User: Which surface of the target does the binder cover? The target is the HTH-type transcriptional repressor AcnR from Budvicia aquatica, and the binder is an 85-residue minibinder.

Target: MSQGKGTQGRRRELIVLSALHCFTRHGFHQTSMRHIATEAKVSLGNLYNYFTGKGEIIKEIAGLESQEQSVLISTLEQQQPLAAIQKFAAIYLEQLSQPDRIKLTVEIIAECTRDPEIALIFADNQRTITSALTTTITRGIQSGDIRQDIQSEILAELIIDGIEGFAMRKSLFSDTSTTGHGLIQLLLTLLKNTEK

Starting binder: MSKKEKKERKEKIEELREAITIFLLALFLFLNNGGNDDDEEIAKLYKEAKKKAKELYDKYKDDIDSEDIASLLNAIKALMEVYKD

Expert: It covers two helices near the target's C-terminus and the adjoining loops. Binder helices 1 and 3 lie against hydrophobic target residues such as I154, L158, F166 and L186, with D149, E157, D161 and R169 nearby. Every position above 85 named here is the target's, and the rest are the binder's. Nothing here has been made or measured, so all structures and outcomes are predictions.

User: Does N32Y compromise recognition of the target?

Expert: Yes, predicted recognition is worse than for the starting design, our first baseline. N32, on helix 1, rests against T178 in a target loop. Tyrosine may be too bulky there, though the variant has no reliable pose to inspect.

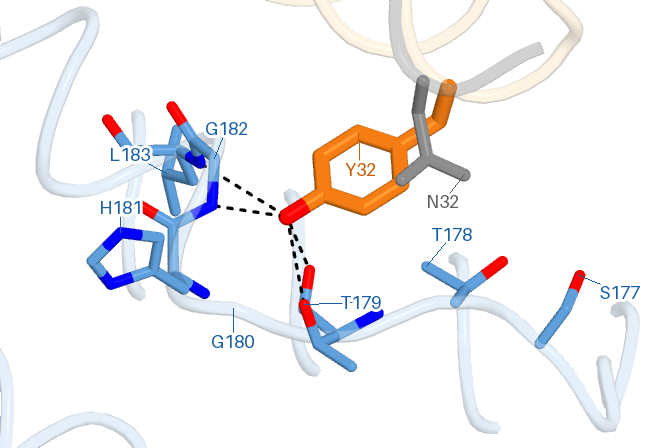
N32Y beside target residues S177 to L183, with the old side chain gray, the new one orange and the target's residues blue. In every panel, a dashed line is a polar contact in that particular model; only those that persist from model to model count as bonds in the text.

User: If N32D were built, would it beat the baseline?

Expert: Most likely, yes, and it becomes the baseline. Aspartate keeps the size of asparagine and the contact with T178, while binder L25 gains packing on G162. The negative charge may suit the start of the nearby target helix, but these contacts don't establish that.

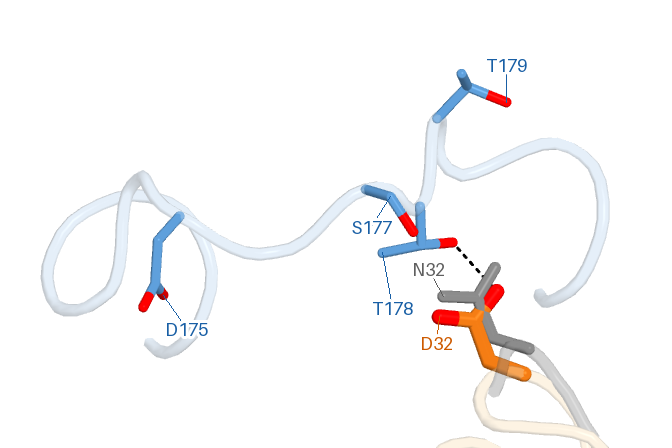
N32D with target residues D175, S177, T178 and T179.

User: Does R17L/T21S strengthen the binder's hold?

Expert: No, predicted binding is far weaker, with no dependable pose. On helix 1, R17 forms a salt bridge with E157 and T21 hydrogen-bonds to D161. Leucine cannot pair with an acid and serine is smaller than threonine, so either could loosen the hold on this acidic patch.

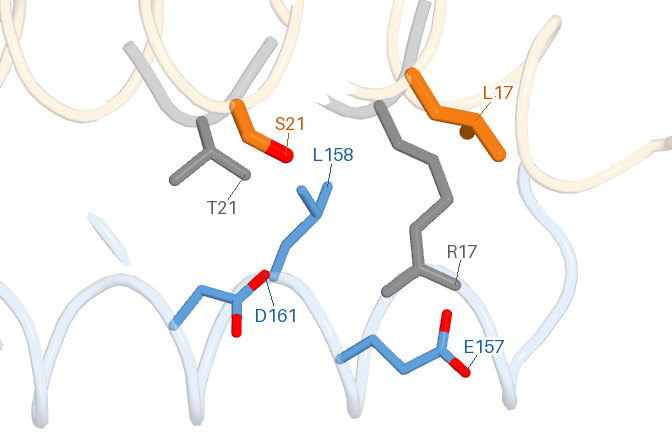
R17L/T21S laid onto the earlier pose, near target E157, L158 and D161.

User: What is your verdict on L29Q/D32L: help, hindrance or neither?

Expert: A large predicted hindrance, and the binder's placement becomes uncertain. L29 packs against R169, and D32 against T178. The pair makes a greasy position polar and a charged one greasy, and their effects cannot be separated.

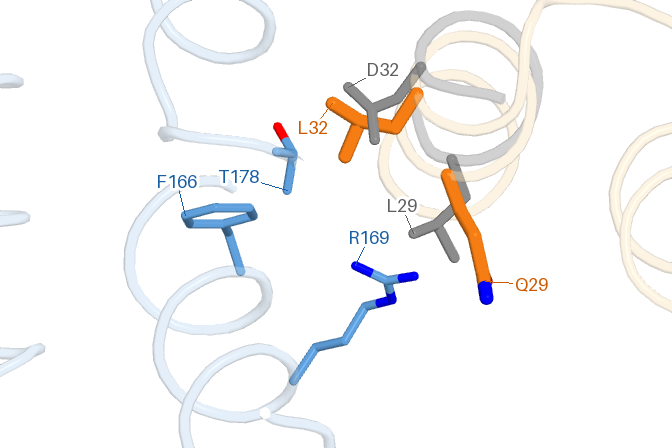
L29Q/D32L laid onto the earlier pose, near target F166, R169 and T178.

User: Does L24M/L45E undermine what the baseline does well?

Expert: No, it builds on it with a large predicted gain, and both mutations are kept. On helix 1, L24 touches L186 and L187, while M24 retains only L186. On helix 2, L45 has no lasting target contact, but E45 forms a salt bridge with R169. Binder R17 also gains a bridge to D161, and V82 reaches T189. The added charge pairing is a plausible cause, though neither mutation is tried alone.

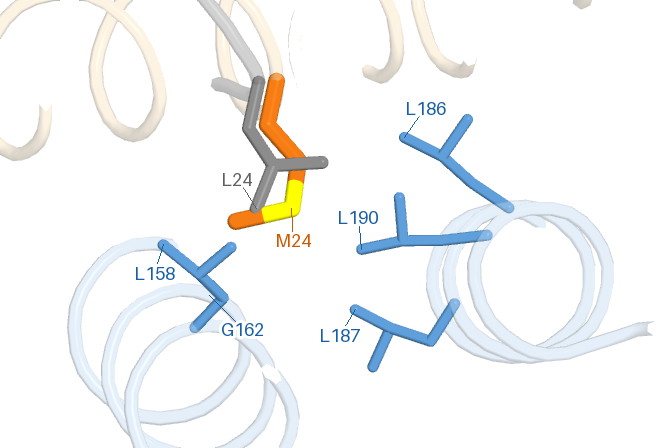
L24M among target residues L158, G162, L186, L187 and L190.

User: Does L25V/L29E compromise recognition?

Expert: Yes, severely in the prediction, which finds no trustworthy pose. L25 lies across G162, G165, F166 and R169, while L29 only grazes R169. Glycines leave a shallow hollow that the shorter valine may fail to fill, but the new charge at 29 could equally be responsible.

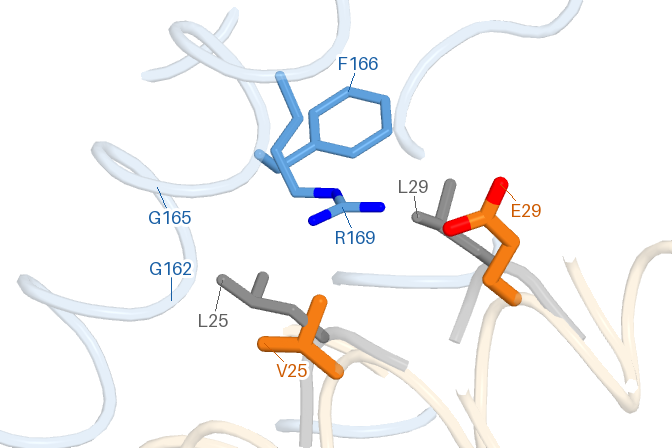
L25V/L29E laid onto the earlier pose, near target G162, G165, F166 and R169.

User: Would F28A/L29E outdo the baseline if it were built?

Expert: Probably not; it is predicted to fall far short, without a settled pose. Alanine removes the helix 1 ring that packs on F166, G182 and L183. Since L29E is present again, the loss cannot be pinned on that ring.

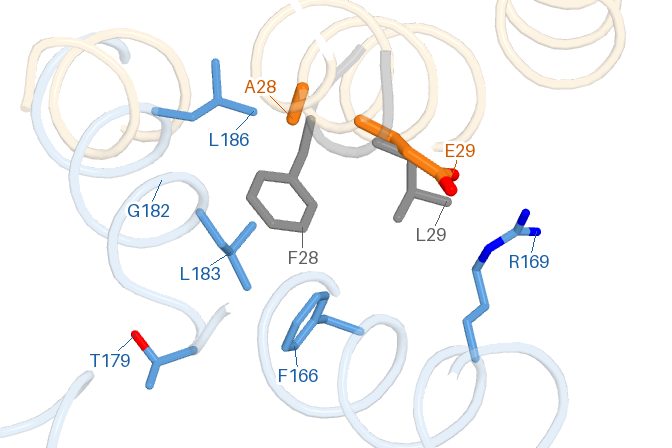
F28A/L29E laid onto the earlier pose, near target F166, R169, G182 and L183.

User: Does L25V/N74I tighten the hold on the target?

Expert: No, computed binding weakens greatly and the binder shifts. V25 keeps none of leucine's steady contacts. N74, on helix 3, hydrogen-bonds to the backbone of D149 and packs on D149 and I150, whereas I74 ends up against I109. Both helices lose a foothold, which may explain the move.

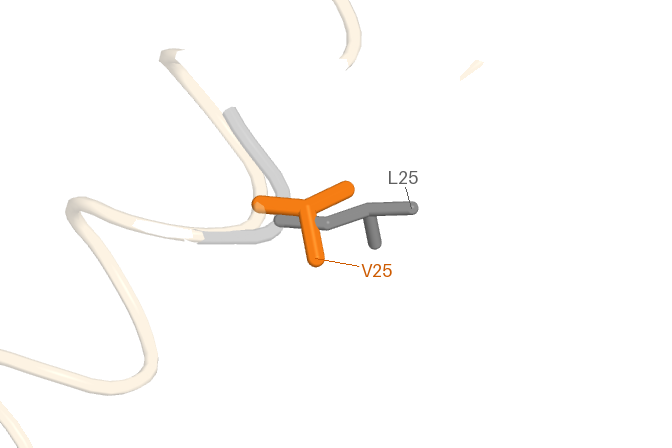
L25V with the old binder laid onto the new pose, where no target residue is close enough to draw.

User: Is D68P/L79K a help, a hindrance or neither?

Expert: A major hindrance in the model, with no clear placement. These helix 3 residues only brush the target, D68 at Q151 and L79 at L186. Proline can distort a helix, and lysine puts a charge beside a hydrophobic surface, so either could matter despite the light contact.

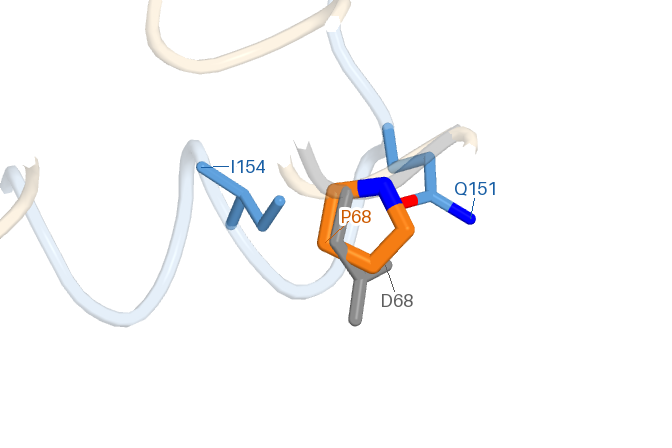
D68P laid onto the earlier pose, near target Q151 and I154.

User: Does R17A/S71N undercut the baseline?

Expert: Yes, predicted binding drops sharply and the pose is unreliable. Alanine cannot make R17's bridges to E157 and D161. S71, on helix 3, fits against I150 and I154 and hydrogen-bonds to the backbone of Q151, where asparagine may be too large. Either change could account for it.

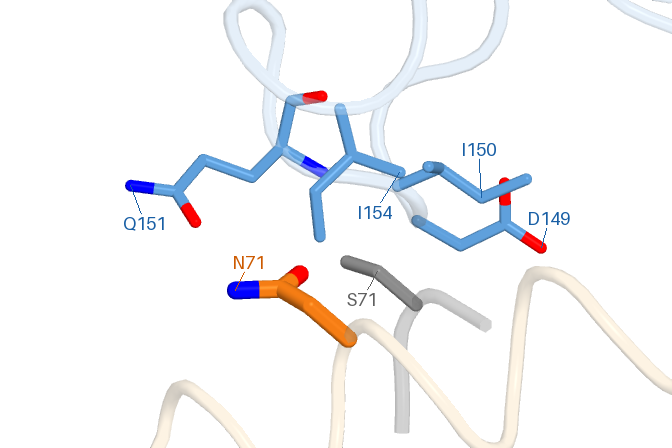
S71N with target residues D149, I150, Q151 and I154.

User: Does N74E/A75I impair recognition?

Expert: Yes, modelled recognition is much worse. E74 loses the backbone hydrogen bond and brings a negative charge close to D149, which probably repels it. I75 packs on I150 and L158, which alanine hardly reaches, but that does not rescue the pair. Binder V82 also loses T189.

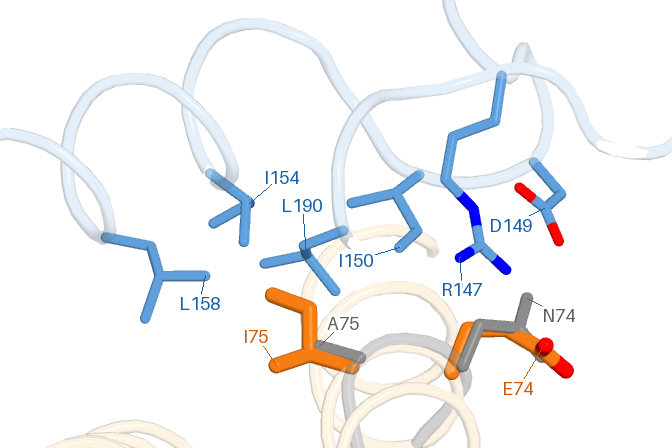
N74E/A75I with target residues R147, D149, I150, I154, L158 and L190.

User: Would N74I alone beat the baseline?

Expert: Probably not; it is expected to bind far less well. Isoleucine still packs on D149 and I150, but its side chain cannot hydrogen-bond to the backbone, and V82 again loses T189. This suggests that position 74 needs a hydrogen bond donor, which glutamate also lacks.

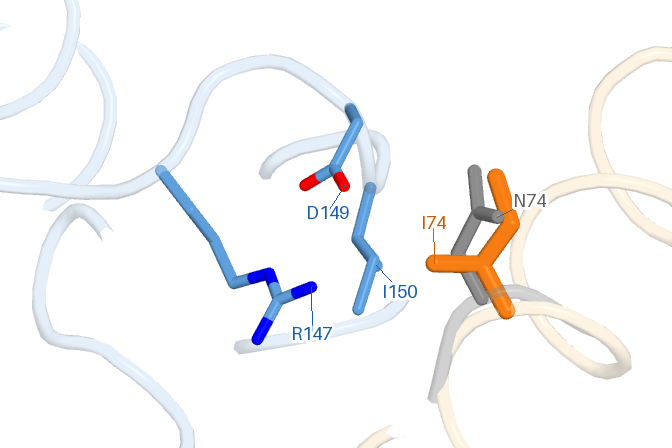
N74I with target residues R147, D149 and I150.

User: Does F28I/L79Q strengthen binding?

Expert: No, it is predicted to be much weaker, with no convincing pose. A branched side chain replaces the ring against F166, G182 and L183, and a polar one replaces the leucine near L186. Both trials that make position 79 polar fare badly, but each includes another mutation.

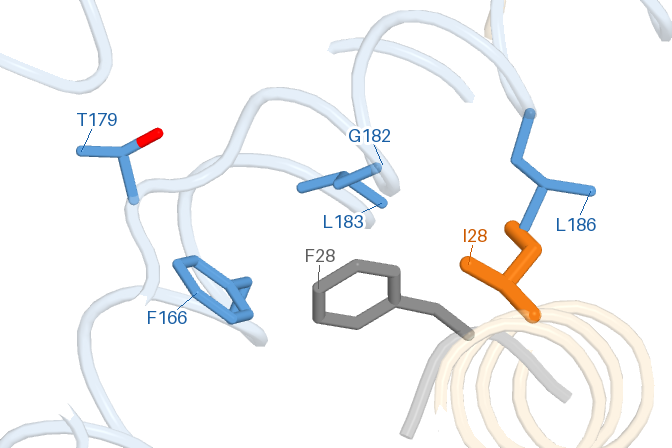
F28I laid onto the earlier pose, near target F166, G182, L183 and L186.

User: What is your verdict on L29E by itself?

Expert: A large predicted hindrance, again leaving the pose uncertain. Leucine's faint contact with R169 doesn't explain this, and an acid beside arginine might even look attractive. Perhaps it competes with binder E45 or disturbs the binder's own packing. L29E alone could therefore account for both earlier losses that include it.

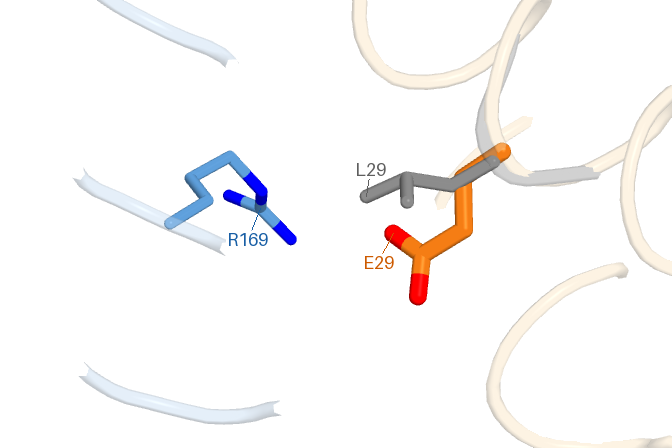
L29E laid onto the earlier pose, near target R169.

User: Does L25Y/L79W undermine the baseline?

Expert: No, it keeps pace in the prediction, so the baseline stays. Y25 holds F166 and R169 but gives up both glycines, while W79 extends a light touch on L186 into packing on L186, L187 and L190. The E45 salt bridge and V82's contact with T189 disappear, so gains and losses may cancel.

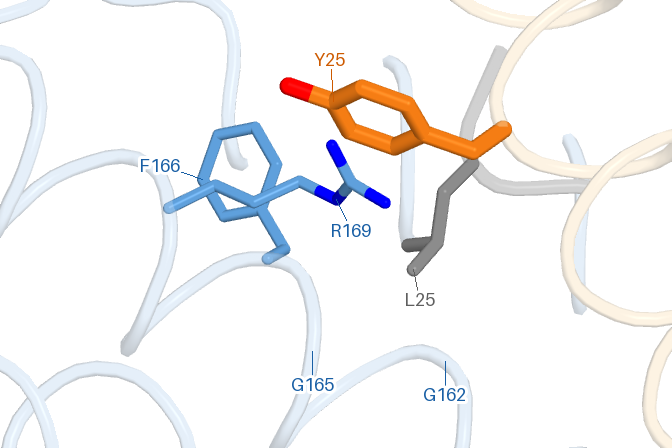
L25Y with target residues G162, G165, F166 and R169.

User: Does L25Q/A78V compromise recognition?

Expert: Yes, predicted recognition is worse. Q25 keeps G165 and R169 but loses G162 and F166, plausibly because an amide suits that nonpolar patch poorly. On helix 3, A78 skims R147 and L190, whereas V78 packs on T189, and binder N74 loses its packing on D149. Either mutation may contribute.

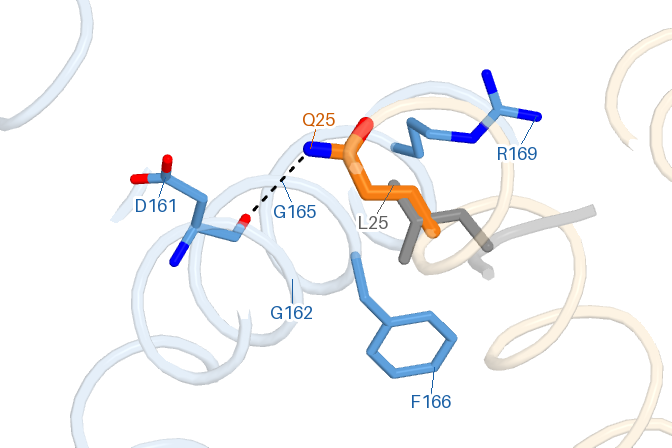
L25Q with target residues D161, G162, G165, F166 and R169.

User: If F28A/E40P were built, would it beat the baseline?

Expert: Most likely, yes, and both mutations enter the baseline. A28 still touches F166 and L183, and binder L31 takes over the contact with G182. M24 gains L158, and D32 gains a hydrogen bond to the backbone of T179, so removing the ring may let helix 1 settle closer. Position 40, on helix 2, has no steady target contact before or after, though proline might help by stiffening the binder. Neither can take sole credit.

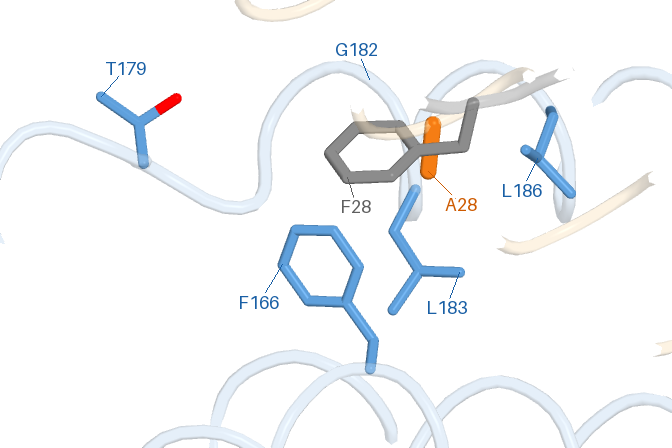
F28A with target residues F166, T179, G182, L183 and L186.

User: Does L25M strengthen the hold?

Expert: No, predicted binding stays roughly where it is, and leucine remains. Methionine keeps G165 and F166 but loses G162, while binder D32 gains contact with G180. A flexible hydrophobic chain seems an adequate substitute.

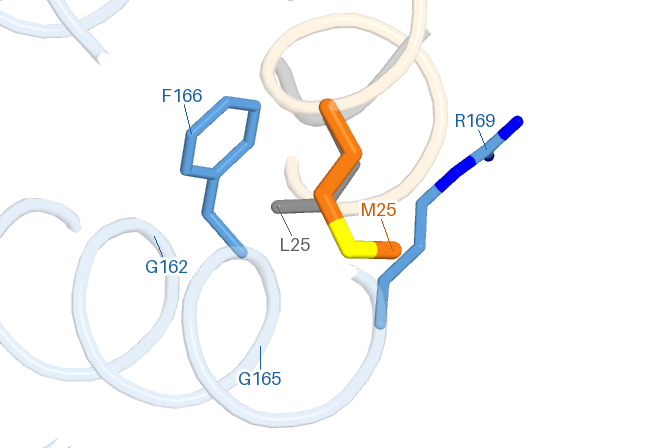
L25M with target residues G162, G165, F166 and R169.

User: Which design is best overall?

Expert: The one carrying L24M/F28A/N32D/E40P/L45E. It has a confidently modelled interface and is predicted to bind far better than the start.

Final binder: MSKKEKKERKEKIEELREAITIFMLALALFLDNGGNDDDPEIAKEYKEAKKKAKELYDKYKDDIDSEDIASLLNAIKALMEVYKD

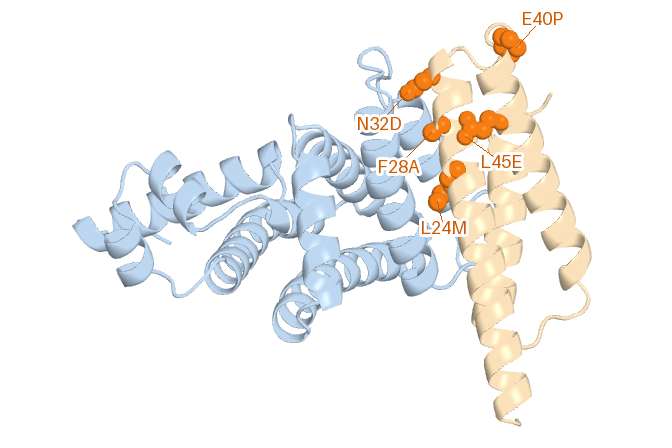
The final complex, with the target pale blue, the binder pale orange and the side chains that differ from the start as orange spheres.

User: What does this target want from a binder?

Expert: The predictions favor a hydrophobic center with well-matched polar residues around it. On helix 1, I20, M24 and L27 cover the target's L158 and L186, leucine or methionine at 25 lies over G165 and F166, and alanine suffices at 28, at least alongside P40. On helix 3, L72, A78 and V82 extend the packing to I154, L190 and T189.

Around that center, they favor arginine at 17 facing E157 and D161, and glutamate at 45 facing R169. Aspartate at 32 hydrogen-bonds to the target backbone from T179 to G182 in the final model, apparently capping a helix. Small, polar S71 and the amide of N74 hold the backbone at Q151 and D149.

The clearest things to avoid are glutamate at 29, isoleucine at 74 and tyrosine at 32, each predicted to weaken binding alone. Evidence from paired mutations only also argues against losing R17, placing valine or glutamine at 25, putting an acid at 74, and making 79 polar.